# Interface mutations in a minibinder against the molybdopterin synthase sulfur carrier subunit

The target is the sulfur carrier subunit of molybdopterin synthase from Planctomycetaceae. Its binding site combines a largely nonpolar patch on the strands, a neighboring helix bearing charged residues, and loops that include the C-terminal tail.

Target sequence: MVNVHPELRPFQRPSAMPAPDSIRPVPVDVQLFALAKELTGQALIQVAVTGEPVTIGSLRKSLVLQFPQLAPLEKRLLFAVGTQYATDDTVIDGRQSVACFPPVSGG

Starting binder, 80 residues: QEETIEEYFEELRELLNEYEYYFEEFGPSESLIRRLRQIREIYEEIFQMYRNGQFSEERLIQLLIILAKMLEDLIREILQ

In silico complex, binder last:
């Protein structure tokens, strides 16, 4: 049984985005590790992501909008779904937990 | 044969110990040292989740499998 909530830590959401009117955001649970966790101060967050379909690329952008502290790492953050690394084109449906790591390759 | 979660932790811990020892002996680049330290930190964070009873064993094993892939990728870069 995956812990779906409640997490009692503060959750920051973009609140003033000029959003497309017809697309509803999908909440995506993200586990943050190491430097990514340190910069946000949180190990588990929920990010509202738009798109049809919702992708890891959309999540990457939304995550950095929600946590500007991650901006220096944005292009280098690593994401995984299940047991696999994800690419920006990987489609997610909001039911999977996503893991987010700092760059451990390159750099 | 299916491994237990304890076996996943033990195997990864031993691999990390071995590679950390090798890094001290061989003296690879600072970039490689930093990346191995990040992988160790991720390991310890997953282990803390396990100790605290957080998340299912299935989820924790998924994270350990991803971590093993990270370590394998790092080592492959060294061998190139």
């Amino acid at each position: 049984m995956v812990n779906v909530h409640p997490e009692l830590r503060p959750f920051q959401r973009p609140s003033a985005m000029p959003a497309p009117d017809s697309i509803r955001p999908v909440p995506v649970d993200v586990q943050l590790f190491a430097l990514a966790k340190e910069l946000t101060g949180q190990a588990l967050i929920q990010v509202a992501v738009t798109g049809e379909p919702v992708t890891i690329g959309s999540l990457r952008k939304s995550l950095v909008l929600q946590f500007p502290q991650l901006a220096p790492l944005e292009k280098r953050l690593l994401f995984a779904v299940g047991t696999q690394y994800a690419t920006d084109d990987t489609v997610i449906d909001g039911r999977q937990s996503v893991a987010c790591f700092p760059p451990v390759s390159g750099g | 044969q299916e491994e237990t979660i304890e076996e996943y932790f033990e195997e990864l811990r031993e691999l990390l110990n071995e590679y950390e020892y090798y890094f001290e002996e061989f003296g690879p680049s600072e970039s490689l040292i930093r990346r191995l330290r990040q992988i160790r930190e991720i390991y310890e964070e997953i282990f803390q989740m396990y100790r605290n009873g957080q998340f299912s064993e299935e989820r924790l094993i998924q994270l350990l499998i991803i971590l093993a892939k990270m370590l394998e990728d790092l080592i492959r870069e060294i061998l190139q």

The binder's second helix runs past target Phe33, Ala34, Lys37 and Val104, while its third helix meets target Thr83, Tyr85 and Phe101. All structures and effects on binding are computed, and none has been measured. Each candidate is built from, and compared with, the best design so far, called the parent.

## F55L + E77S

The F55L + E77S change seems to hurt predicted binding. Binder Phe55, in a loop, rests against target Gln31, which the smaller leucine only grazes. In helix 3, Ser77 gives up glutamate's marginal contact with target Ser105 and Gly106. Binder Arg35 also loses its hydrogen bond to the target Val104 backbone. The effects of the two mutations cannot be separated.

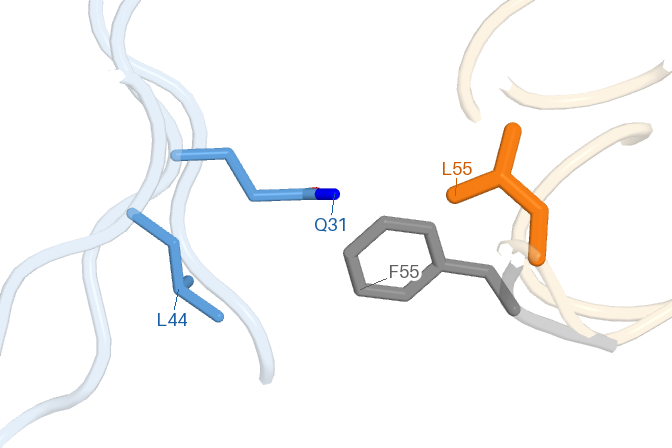
F55L beside target Gln31 and Leu44, with the old side chain gray, the new one orange and target residues blue. Each close-up shows one of several predicted models, with close polar atoms joined by dashes; only those that persist from model to model count as bonds in the text.

## R35I + I42F

In the R35I + I42F variant, the binder's predicted hold on the target is much weaker. Both positions lie in helix 2. Ile35 still lies along the target's tail but cannot replace arginine's hydrogen bond. Phe42 retains target Phe33, Ala34 and Phe101 and extends to Pro102 and Val104. Although new contacts form nearby, binder Ile39 and Met70 lose target Val104, suggesting that the ring disturbs its neighbors' packing.

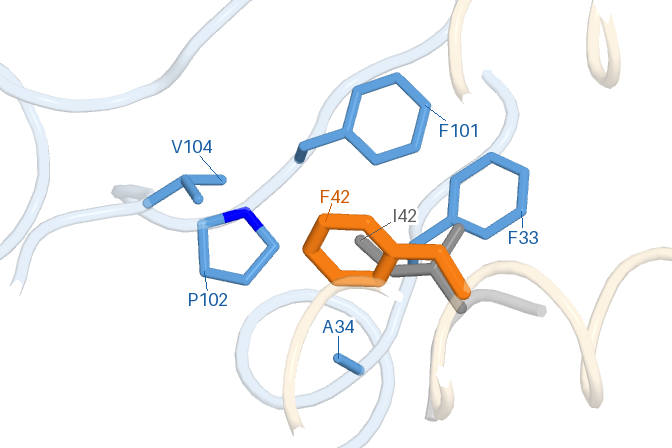
I42F among target Phe33, Ala34, Phe101, Pro102 and Val104.

## Q38I + E45Y

In the presence of Q38I + E45Y, modelled binding appears greatly diminished. In helix 2, binder Glu45 forms a salt bridge with target Lys37 and a hydrogen bond to the target Ala34 backbone. Tyrosine leans on target Phe33 and Lys37 but makes neither bond, so the missing carboxylate is a plausible cost. Binder Ile38 also loses glutamine's contact with target Val104.

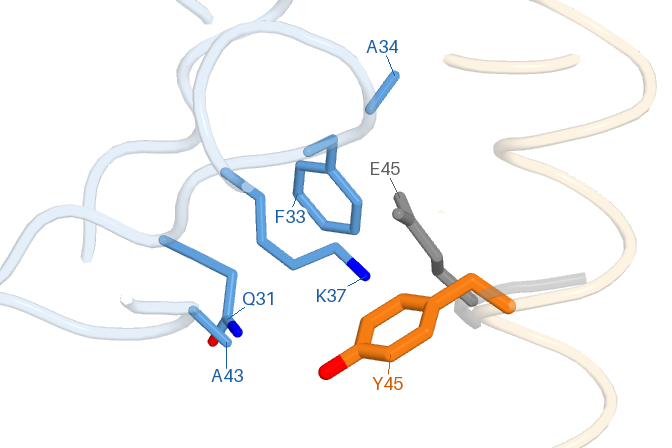
E45Y near target Phe33, Ala34 and Lys37.

## S31P + I66F

The S31P + I66F change seems to hurt computed binding badly. Binder position 31 has no stable target contact with either residue. In helix 3, Ile66 sits against target Ala80, Thr83 and Phe101, and phenylalanine adds Gln84 and Tyr85. Binder Met70 meanwhile loses target Phe101, which may indicate crowding, although proline could also affect helix 2.

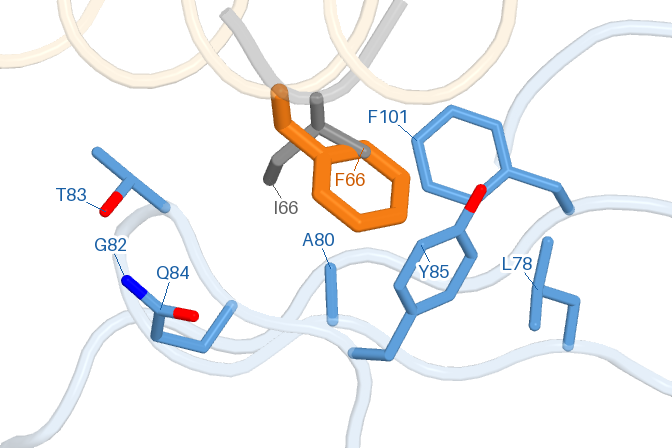
I66F with target Ala80, Thr83, Gln84, Tyr85 and Phe101.

## I42R + S56F

In the I42R + S56F variant, the binder's predicted hold is far weaker, and no reliable bound arrangement emerges. The parent's Ile42 nestles against target Phe33, Ala34 and Phe101, where burying arginine's charge would probably be costly. Binder Ser56, in the loop, has no lasting target contact to lose, but its mutation may still contribute.

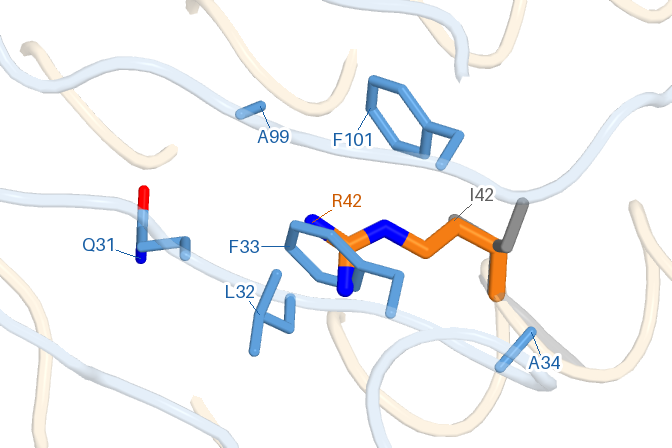
I42R laid onto the parent's pose, near target Phe33, Ala34 and Phe101.

## K69Y + M70I

In the presence of K69Y + M70I, predicted binding appears diminished. In helix 3, Tyr69 trades lysine's hydrogen bond to the target Thr83 backbone for contact with target Tyr85. Binder Ile70 keeps methionine's target partners, Tyr85, Phe101 and Val104. Its backbone and binder Asp73 gain hydrogen bonds to target Tyr85. These gains perhaps fail to offset the lost lysine bond or the stiffer, branched side chain at position 70.

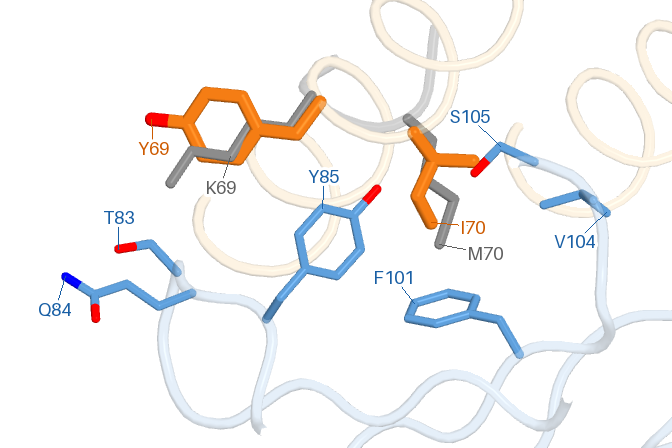
M70I and K69Y beside target Thr83, Tyr85, Phe101 and Val104.

## S56R + Q62R

The S56R + Q62R change seems to hurt modelled binding severely. Binder position 56 remains without a steady partner, and Arg62 in helix 3 touches target Gly82 and Thr83 as glutamine does. Binder Arg59 loses target Ser97, while binder Met49 gains target Gln31. These small shifts do not explain the drop; repulsion among the clustered arginines is one possibility.

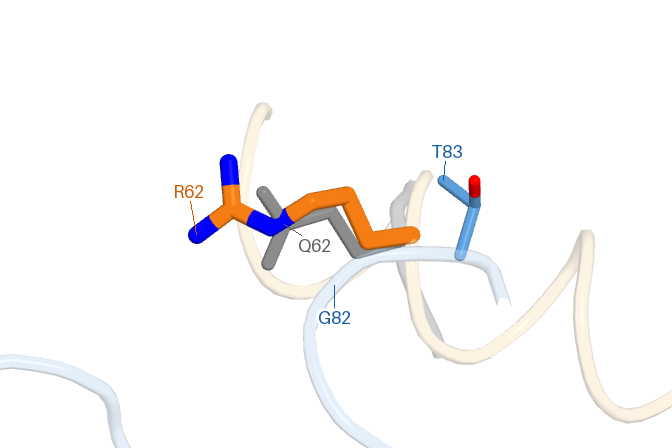
Q62R next to target Gly82 and Thr83.

## F55I + R59F

In the F55I + R59F variant, the binder's computed hold is weaker. Arg59, in helix 3, hydrogen-bonds to target Gln31, whereas phenylalanine can only rest against Gln31 and Ser97. Binder Ile55 no longer reaches target Gln31, though binder Met49 now does. Depriving that target amide of a polar partner may account for the decline.

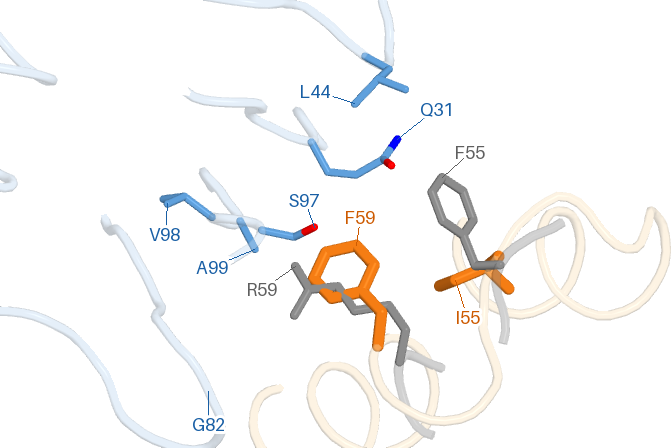
R59F and F55I near target Gln31, Leu44 and Ser97.

## R35A + Q62E

In the presence of R35A + Q62E, predicted binding appears enhanced. Binder Ala35 forfeits arginine's hydrogen bond but stays against target Val104 and Ser105. Binder Ser31 and Leu32 now meet target Gly106, with Ser31 hydrogen-bonding to its backbone. The small, helix-favoring alanine may let the tail settle closer. Binder Glu62 keeps target Gly82 and Thr83, and its charge could contribute too. Both mutations are carried forward in the new parent.

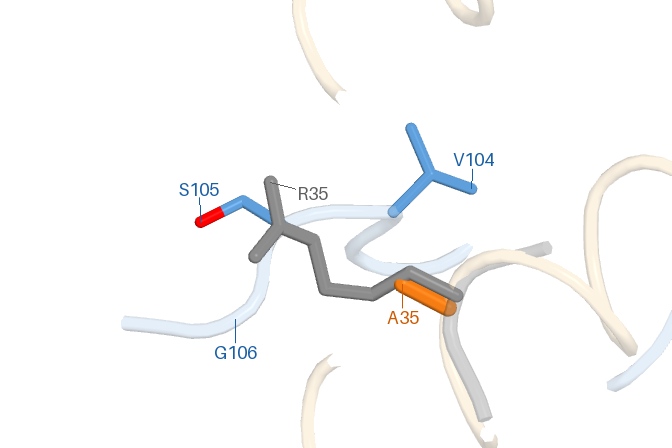
R35A alongside target Val104, Ser105 and Gly106.

## E44D + E45D

The E44D + E45D change seems to help modelled binding. In helix 2, Asp45 preserves the contact with target Phe33, the hydrogen bond to the Ala34 backbone and the salt bridge with Lys37, and now also packs against that lysine. Binder Ile42 loses target Ala34. The shorter acid may fit more snugly, but E44D, despite lacking a stable target contact, could share the credit. This candidate becomes the parent.

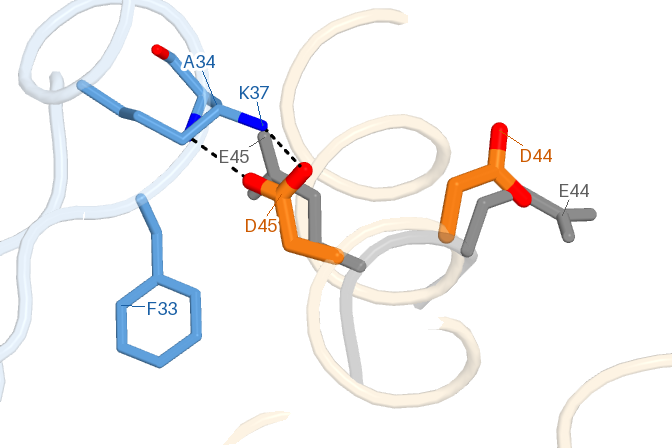
E45D and E44D with target Phe33, Ala34 and Lys37.

## S31E + L32Q

In the S31E + L32Q variant, the binder's predicted hold is essentially unchanged. In helix 2, Glu31 exchanges serine's hydrogen bond to target Gly106 for a salt bridge with target Arg76. Binder Gln32 only brushes Gly106, and binder Glu77 loses its packing there and its hydrogen bond to target Gly107. Gains and losses may cancel, and the parent is retained.

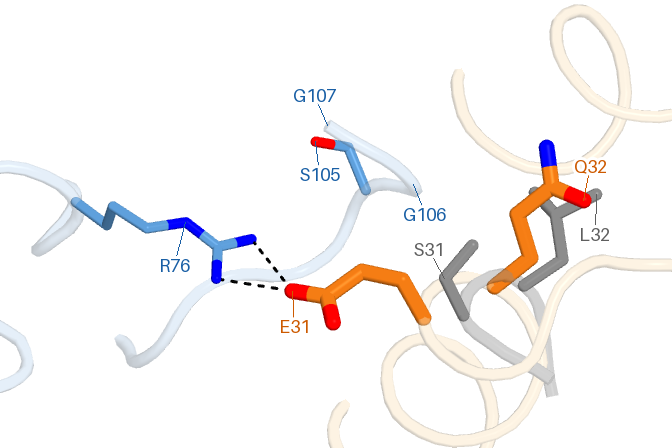
S31E and L32Q near target Arg76, Gly106 and Gly107.

## M49L + F55A

In the presence of M49L + F55A, computed binding appears largely unaffected. Leu49, in helix 2, takes over methionine's nonpolar contact with target Phe33. Binder Ala55 loses target Gln31, suggesting that the loop's aromatic ring is dispensable, at least alongside Leu49. Neither mutation is kept.

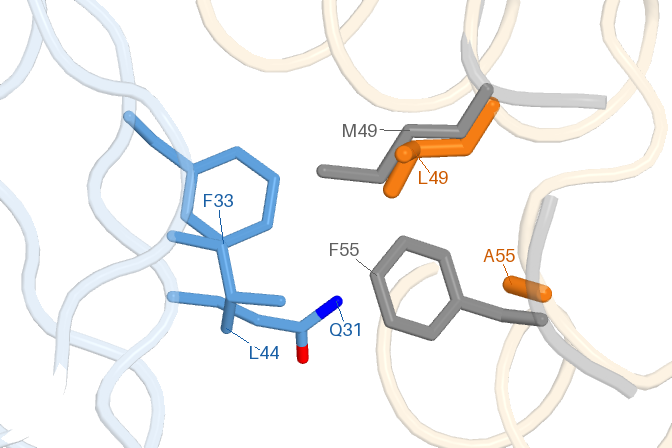
M49L and F55A beside target Gln31, Phe33 and Leu44.

## D45P + K69P

The D45P + K69P change seems to hurt predicted binding drastically, leaving the binder's placement uncertain. It removes the side chains that bond to target Lys37 and to the target backbone at Ala34 and Thr83. Proline also lacks the amide hydrogen needed within a helix, so both interface helices are probably distorted.

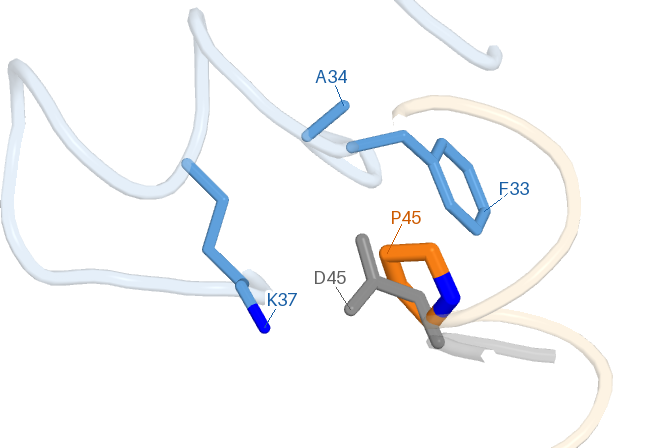
D45P laid onto the parent's pose, with target Phe33, Ala34 and Lys37.

## I66Y + D73M

In the I66Y + D73M variant, the binder's modelled hold is much weaker. Binder Tyr66 gains hydrogen bonds with target Gly82 and Tyr85, but binder Ile65 loses its packing against target Thr83, and binder Lys69 its hydrogen bond there. Further along helix 3, Met73 drops aspartate's faint contact with target Tyr85. As with I66F, a ring at position 66 seems to gain contacts at its neighbors' expense, though neither candidate isolates it.

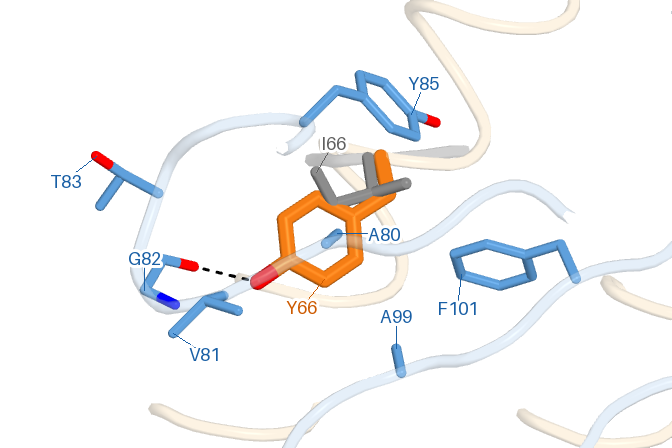
I66Y among target Ala80, Gly82, Thr83, Tyr85 and Phe101.

## L74P + E77Q

In the presence of L74P + E77Q, predicted binding appears sharply diminished. The parent's Glu77 lies against target Ser105 and Gly106 and hydrogen-bonds to the backbone of Gly106 and Gly107. Glutamine maintains none of this, and binder Leu32 also loses target Gly106. Binder position 74 only skims the tail either way, but proline may bend helix 3 and so help release it.

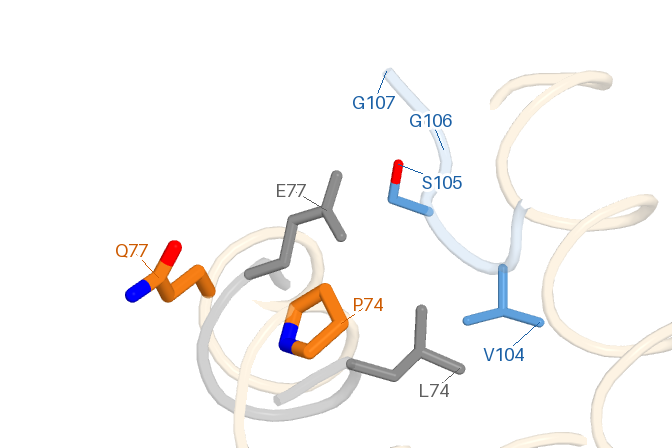
E77Q and L74P beside target Val104 through Gly107.

## L63E + M70G

The L63E + M70G change seems to hurt computed binding greatly, and no dependable complex is obtained. In the parent's helix 3, Leu63 covers target Phe33, while Met70 spans target Tyr85, Phe101 and Val104. Glutamate brings a charge to a nonpolar surface, and glycine removes a side chain and tends to loosen helices. Either could be responsible.

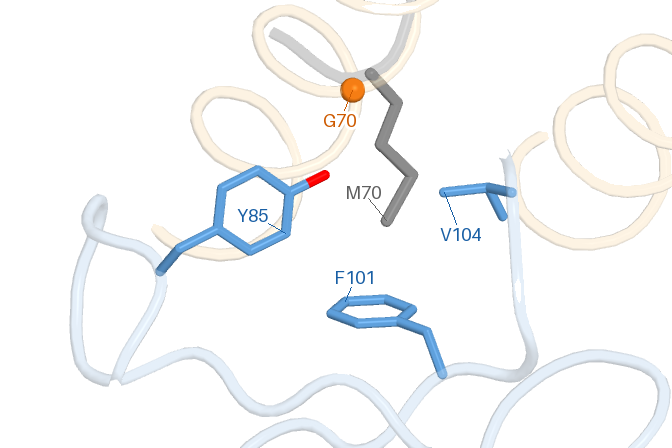
M70G laid onto the parent's pose, near target Tyr85, Phe101 and Val104.

## A35N + E62R

In the A35N + E62R variant, the binder's predicted hold is weaker. Binder Asn35 adds a hydrogen bond to the target Gly106 backbone, but binder Ser31 and Leu32 lose that glycine, with Ser31 shifting to target Gly107. This fits the idea that a small residue at position 35 leaves room for the tail. Binder Arg62 still touches target Gly82 and Thr83, though its reversed charge may also matter.

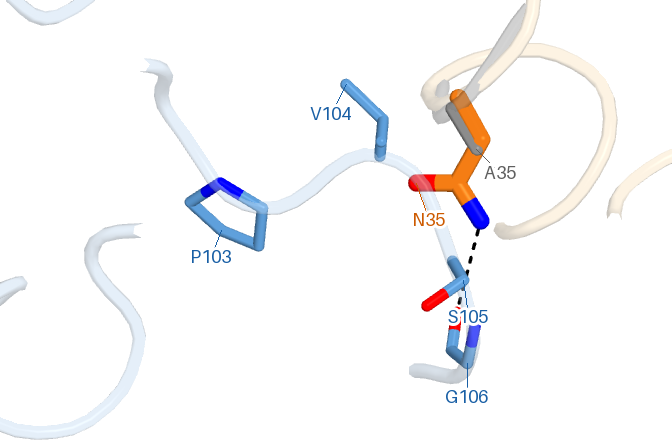
A35N with target Pro103 through Gly106.

## E62V + E77R

In the presence of E62V + E77R, modelled binding appears strongly diminished. Binder Val62 retains target Gly82 and Thr83. Binder Arg77 hydrogen-bonds to the target Ser105 backbone but abandons Gly106 and Gly107, so a looser grip on the tail is a plausible cause. Binder Ala35 also loses target Ser105, and binder Ile66 loses target Gln84.

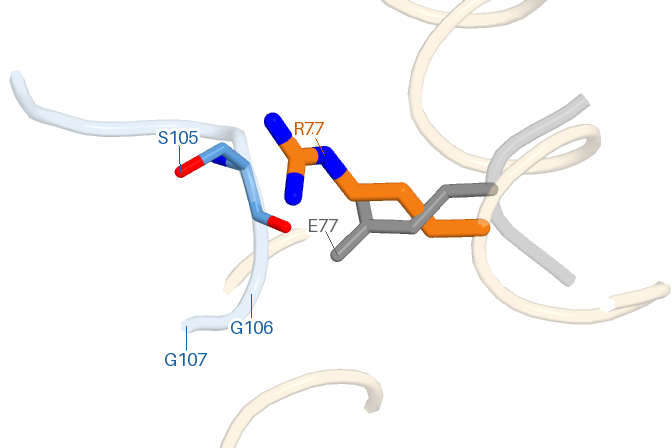
E77R beside target Ser105, Gly106 and Gly107.

## R35A + E44D + E45D + Q62E

The best design overall carries these four mutations. It is predicted to bind better than the starting binder, and its interface is modelled with confidence.

Final sequence: QEETIEEYFEELRELLNEYEYYFEEFGPSESLIRALRQIREIYDDIFQMYRNGQFSEERLIELLIILAKMLEDLIREILQ

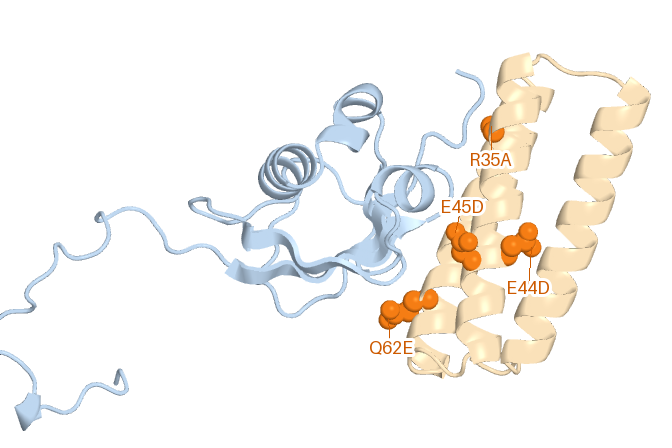
The final complex, with the target pale blue, the binder pale orange and side chains that differ from the start as orange spheres.

Because the mutations come in pairs, preferences at single positions are inferences. The predictions favor an aliphatic center, with binder Ile42, Ile46, Leu63, Ile66 and Met70 covering the patch around target Phe33 and Phe101, and methionine or leucine at position 49.

Around this center they favor polar partners. Binder Asp45 pairs with target Lys37 and the Ala34 backbone, binder Arg59 with target Gln31, and binder Lys69 with the target Thr83 backbone. Glutamate is the best-supported choice at binder position 62. The target's tail is best accommodated by a small residue at binder position 35, with binder Ser31 and Glu77 hydrogen-bonding to its backbone.

The predictions disfavor candidates with aromatic rings at binder positions 42, 45, 59, 66 or 69, charges at 42 or 63, arginine at 62, glycine at 70, replacement of Glu77, or proline in the interface helices. They also disfavor bulkier side chains that add contacts while displacing those of their neighbors.